Side-chain replacements in a minibinder against a HicB family antitoxin

The surface covered by the binder was a helix, the loop after it and a patch near the N-terminus of the target, a type II toxin-antitoxin system HicB family antitoxin from Poribacteria bacterium. All structures and effects described here came from computation, not from experiment.

Target sequence: MPEHKVENTQFQHATILDPVYEEPYIVHLKKEAAGWHGWIPQIPEVECTAKTKKELLNTLATRLREVLQAHEDAWDKQLESDIEAGKLEHLREDTRRAKGEYNRRI

Starting binder, 90 residues: MKITKYEMEKDAKETTIFIDIEPSEGVTAKEVRLHAKVLAKLYPPYDVEVEMFTPKAKSSSSLADGVIITAKIIRFRLKKNPKFSKPPAQ

Predicted structure:
Amino acid sequence: MPEHKVENTQFQHATILDPVYEEPYIVHLKKEAAGWHGWIPQIPEVECTAKTKKELLNTLATRLREVLQAHEDAWDKQLESDIEAGKLEHLREDTRRAKGEYNRRI
Amino acid sequence: MKITKYEMEKDAKETTIFIDIEPSEGVTAKEVRLHAKVLAKLYPPYDVEVEMFTPKAKSSSSLADGVIITAKIIRFRLKKNPKFSKPPAQ
């Protein structure tokens, strides 16, 4: 049973881009017996395995955009919901309460 | 302040959201900037800019804090920050 001390304990780094905003993300990838395993440490749910490094990075880029899109959609929905509920129309009032009514020390 | 228009403009690579409000009478430039800061805090994925629709002035960011805003509509422009943000809490 070979223990690949250096090869097994070392992972490689790569950079992929979010195709929408061109923002770079670091990928950690590790060679395994039958292929590659990779993930984005900043967003661990972006993870996959593939037979080649090229396929791995392409798949990670696709997964990255899918996860980022879901997060963006959730914020858009949150903002729209808050507007429909009238929550943003009270911001000036909340500011007065933070400064005066609560008498808070910040 | 009362929101008079909400509009989302998307293209292939970015989203910009416009929130137009009718300011209360007597509202100051400082209060408008504070409102922009509150929006940015409540919705971390967005950078917030203030824009006024006046016949002459384009920049409200240069106004002294005590200046009373006379614009009929104030626009907050929300642009997605390109950096990753966590999803909103439930």

The target helix presented W75, L79 and I83 among the acidic D76 and D82, the loop added L88 and L91, and the patch supplied Y21 and E23. The starting design served as the first lead.

The first replacement was P87R, in the binder's C-terminal loop, where proline rested against target H71. Association with the target was predicted to be disfavored relative to the current lead. The variant could not be placed reliably, so its contacts were unknown. Proline may have held the tail in a shape that flexible arginine did not keep.

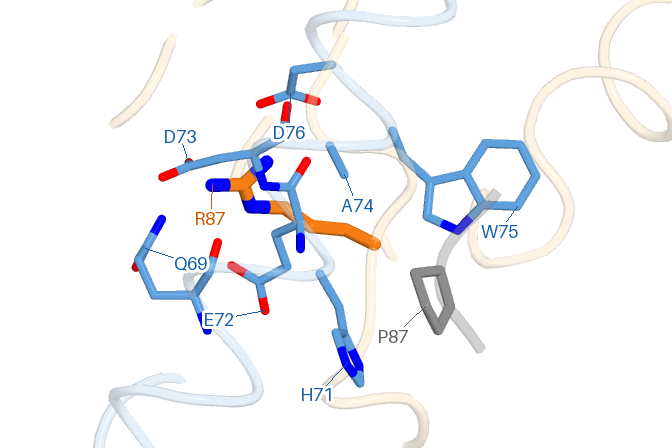
P87R overlaid on the earlier pose near target H71 and W75, with the old side chain gray, the new one orange and target residues blue. Here and below, any dashes link polar atoms that lie close in one sampled model; the text goes by what most predictions agree on, which may be fewer bonds.

Y43V and P82R were made together in two binder loops. Y43 lay against target W75, Q78, L79, D82 and L88 and hydrogen-bonded to D82, while P82 touched target Y21. The variant was predicted to perform worse than the current lead. R82 still met Y21, but V43 reached only L79, and binder I3, I19 and L34 each lost contact with a target partner. Losing the ring and hydroxyl was the likelier cause, although neither replacement was tested alone.

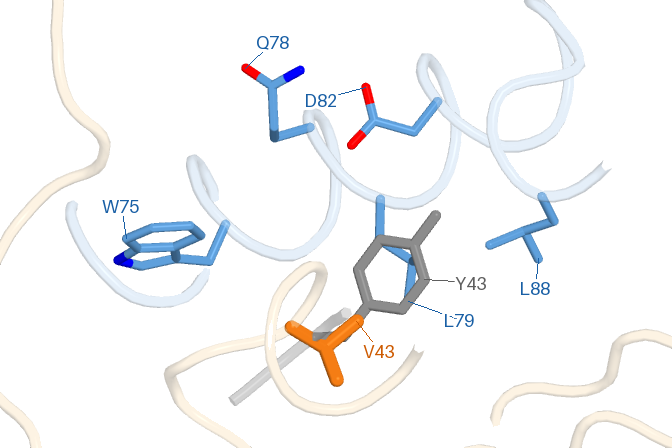
Y43V with target W75, Q78, L79, D82 and L88.

P88N changed a binder tail proline that sat against target A74 and W75. In the calculations it behaved as a compromised binder, and its position on the target was uncertain. Polar asparagine was probably a poor substitute for a rigid, nonpolar ring beside tryptophan.

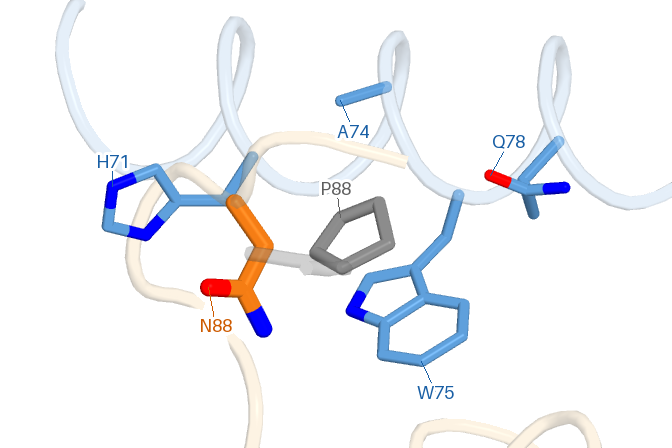
P88N overlaid on the earlier pose near target A74 and W75.

E31K reversed a charge on the binder's helix, at a position with no persistent target contact. The predicted strength of binding stayed about the same, and the replacement was not kept. Lysine found no partner either, which probably explained the tolerance. Binder L34 and H35 lost touch with target T95 and L91 at no evident cost.

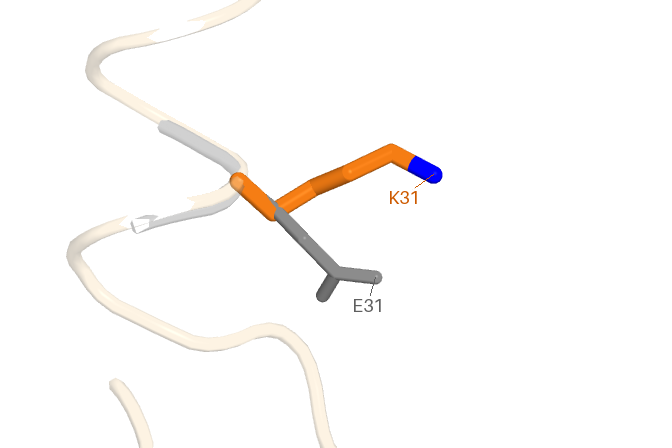
E31K, with the old binder overlaid on the new pose and no target residue close enough to draw.

L39E was built from the current lead, replacing a binder helix leucine that contacted target L88 and L91. It was predicted to be much the weaker binder, and no dependable arrangement of the complex emerged. A carboxylate between leucines would likely give up water without gaining a partner.

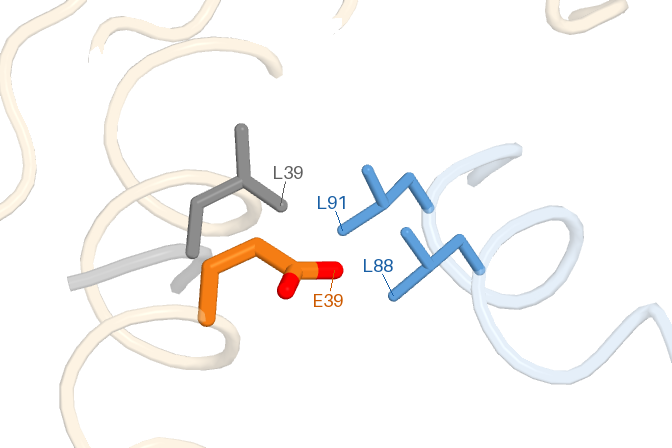
L39E with target L88 and L91.

P45G removed the side chain of a binder loop proline that leaned on target W75. Modelled association was strongly disfavored relative to the current lead, and the binding geometry was unresolved. Glycine presumably left part of the tryptophan uncovered and may also have loosened the loop.

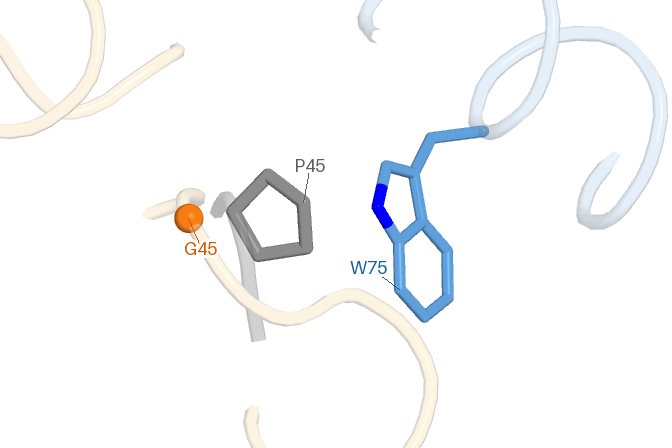
P45G overlaid on the earlier pose beside target W75.

L42F enlarged a binder helix residue that only grazed target W75, L88 and L91. The variant was predicted to perform better and became the current lead. F42 settled against L91, and binder Y46 gained contact with target L79 and a hydrogen bond to the D76 backbone. Binder I3 lost contact with target E89, and H35 with L91. The larger ring seemed to fill space that leucine had left open.

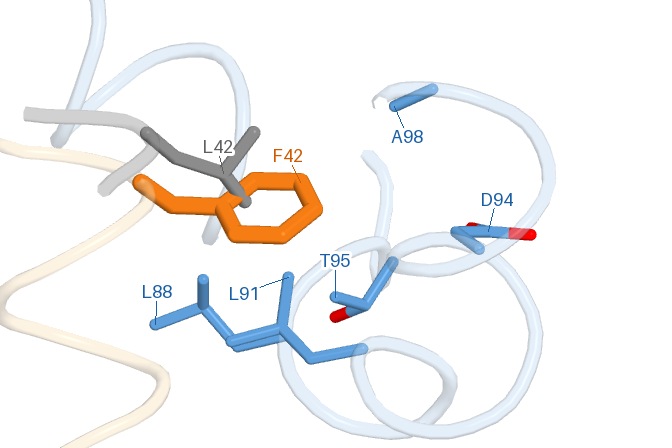
L42F with target L88, L91 and T95.

Y6I altered the binder's first strand, where tyrosine touched target I83. It behaved in the model as a compromised binder. Isoleucine still touched I83, so the contacts did not explain the decline.

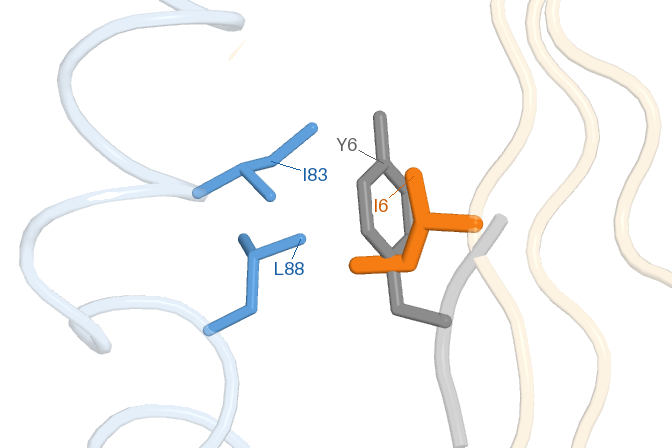
Y6I near target I83 and L88, with the old binder overlaid on the new pose.

Y43F was paired with K83R. Binder Y43 contacted target W75, L79, D82 and L88 and hydrogen-bonded to D82, while the loop residue K83 lay against target E23. The predicted strength of binding shrank sharply, and the variant had no trustworthy placement. Phenylalanine lacked the hydroxyl for D82, a plausible cause, but a contribution from K83R could not be excluded.

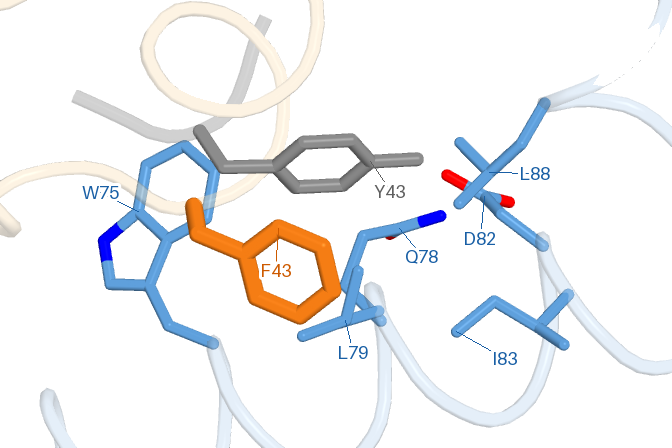
Y43F overlaid on the earlier pose near target W75, L79, D82 and L88.

Y43M with Y46E was built next from the current lead. Besides Y43 and its bond to target D82, this replaced binder Y46, a strand residue that touched target W75 and L79 and hydrogen-bonded to the side chain and backbone of D76. The variant was expected to be far the weaker binder, and its contacts could not be assigned. Both rings and hydroxyls were gone, and glutamate may have repelled D76, but the two effects were not separable.

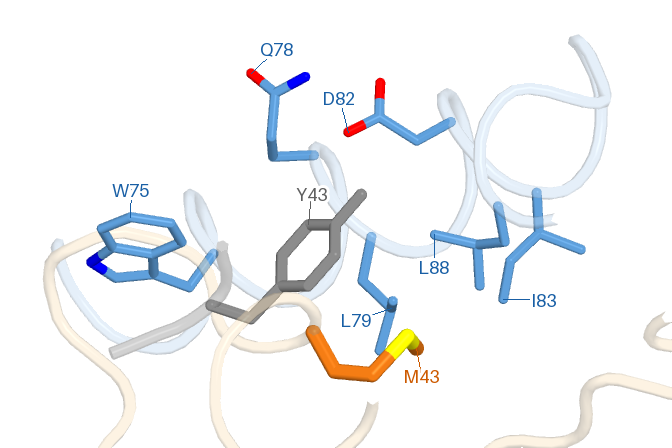
Y43M overlaid on the earlier pose near target W75, L79 and D82.

P45I put a branched side chain in place of the binder proline against target W75. Computed association was favored over the current lead, and the replacement was carried forward with L42F. I45 touched target E72 as well as W75. Binder K80 gained a salt bridge to E72 and K83 one to target E23, although K80 also approached the like-charged target R65. Set beside P45G, this suggested that the position needed nonpolar bulk more than proline itself.

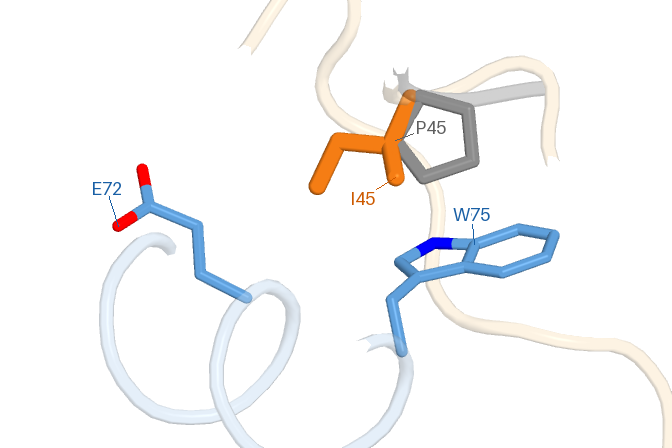
P45I with target E72 and W75.

L39W and I45G were introduced together. Binder L39 now only skimmed target L88 and L91, while I45 contacted E72 and W75. The variant was predicted to perform far worse than the current lead and adopted no reliable binding mode. Glycine at 45 had already been costly alone and could have accounted for this, leaving the effect of tryptophan open.

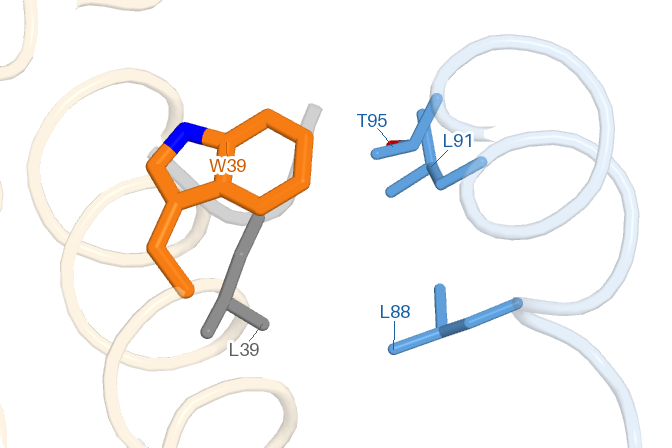
L39W with target L88, L91 and T95.

Q90L changed the binder's last residue, which had no lasting target contact. It behaved as a binder roughly equivalent to the current lead in predicted strength, and was not retained. Leucine likewise stayed unengaged, probably leaving the terminus little influence, and the salt bridge from binder K83 to target E23 dropped out.

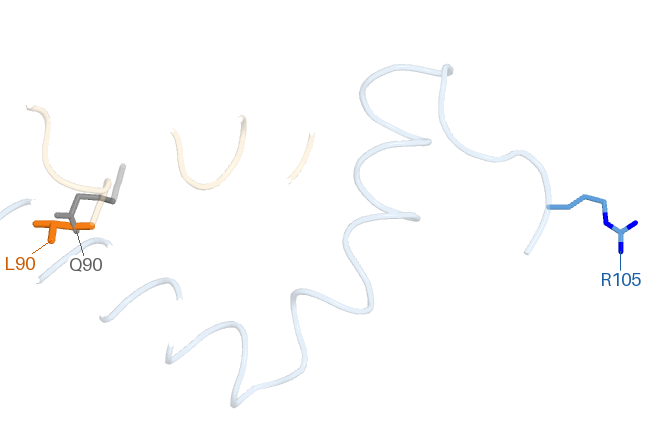
Q90L near target R105.

L34I reshaped a binder helix residue that brushed target E93. The computed strength of binding persisted at about the same level, so the lead was unchanged. I34 made no regular contact, and binder Y6 lost touch with target L79. Position 34 appeared too peripheral for the branching to matter.

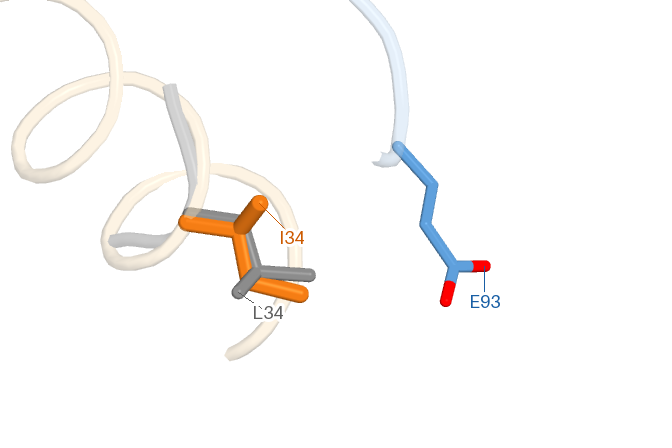
L34I near target E93.

H35A was built from the current lead, trimming a binder helix histidine that touched target L91. It was predicted to be neither clearly stronger nor weaker and was set aside. Alanine fell out of contact, and binder I3 lost a backbone hydrogen bond to target E89. Binder M1 came against L91 and R92, perhaps compensating.

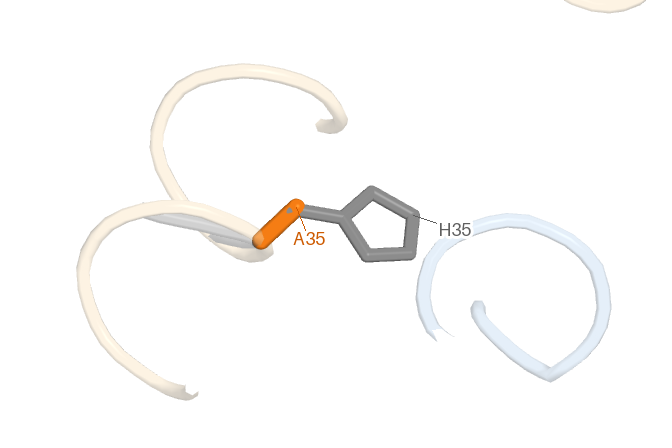
H35A, with the old binder overlaid on the new pose and no target residue close enough to draw.

Y43E was combined with L78F. Binder Y43 sat among target W75, Q78, L79, D82 and L88, hydrogen-bonded to D82, and the strand residue L78 made slight contact with L79. Predicted association was heavily disfavored relative to the current lead, with no credible bound structure. Glutamate would have brought negative charge to a largely nonpolar site beside D82, making it the likelier source of the loss.

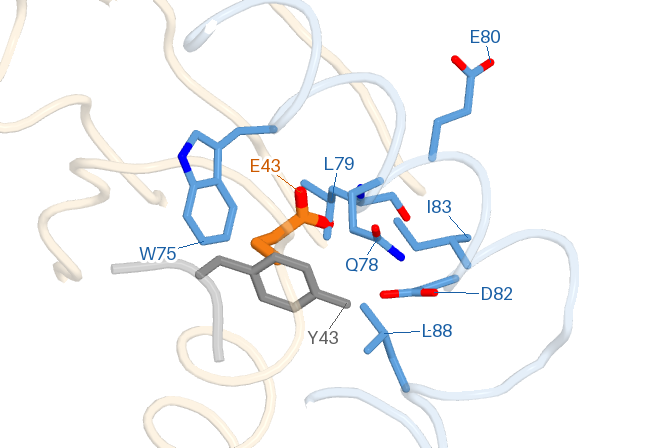
Y43E overlaid on the earlier pose near target W75, L79, D82 and L88.

K13I and S85A changed two binder loops. K13 lay against target V20, while S85 touched target I43, hydrogen-bonded to Q42 and made a backbone hydrogen bond to H71. The variant was predicted to perform much worse than the current lead, and where it sat was unclear. Losing the serine hydroxyl could have freed the tail, and losing lysine removed a positive charge near an acidic stretch of the target. Either might have been responsible.

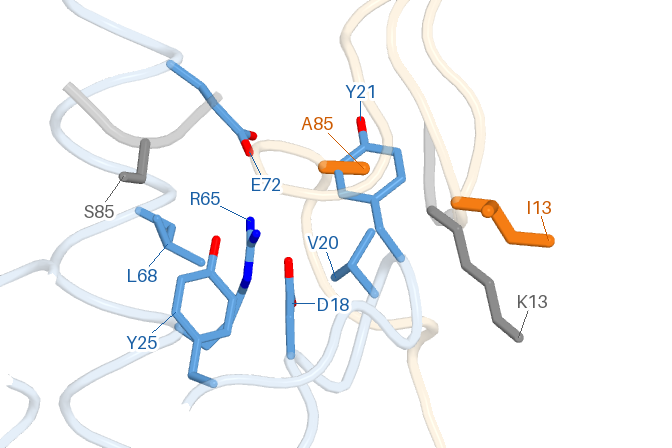
S85A and K13I overlaid on the earlier pose near target V20, Y21, L68 and E72.

L39W and L78F were made together, enlarging binder leucines that lightly touched target L88 and L91, and target L79, respectively. The variant behaved as an improved binder in the prediction and became the current lead. W39 lay against L88 and hydrogen-bonded to its backbone, while F78 pressed against L79. Binder Y6 left L79, met target E84 and hydrogen-bonded to E80 and E84, and binder K80 was no longer close to R65. The rings probably filled loose spots, though neither could be credited alone. The result also pointed to I45G and Y43E as the liabilities in the earlier pairings.

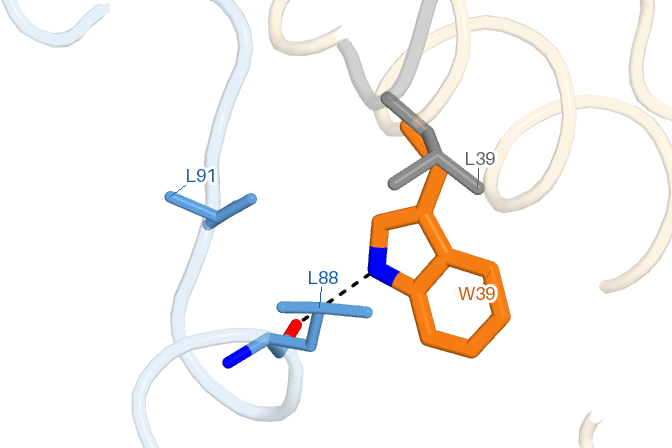
L39W with target L88 and L91.

This variant, carrying L39W, L42F, P45I and L78F, was the best overall. It was predicted to bind far better than the starting design, with a confidently modelled interface.

Final binder: MKITKYEMEKDAKETTIFIDIEPSEGVTAKEVRLHAKVWAKFYPIYDVEVEMFTPKAKSSSSLADGVIITAKIIRFRFKKNPKFSKPPAQ

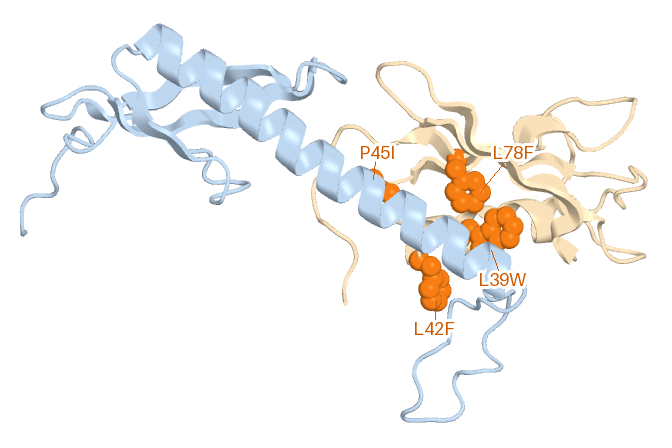
The final complex, with the target pale blue, the binder pale orange and the side chains that differ from the start as orange spheres.

The predictions favored covering target W75, L79, L88 and L91 with substantial nonpolar side chains: isoleucine at binder position 45, phenylalanine at 42, and the pair of tryptophan at 39 and phenylalanine at 78. They also favored keeping tyrosines at binder 6, 43 and 46, whose rings met the target helix while their hydroxyls could serve its acidic residues, although 43 and 46 were changed only in pairs. Prolines at 87 and 88 were preferred against target H71, A74 and W75, and K13 and S85 were safest left alone. Binder positions 31, 34, 35 and 90 tolerated the replacements tried. The changes to avoid, by these predictions, were glycine at 45, glutamate at 39 and probably at 43 or 46, and long or polar side chains in place of those tail prolines.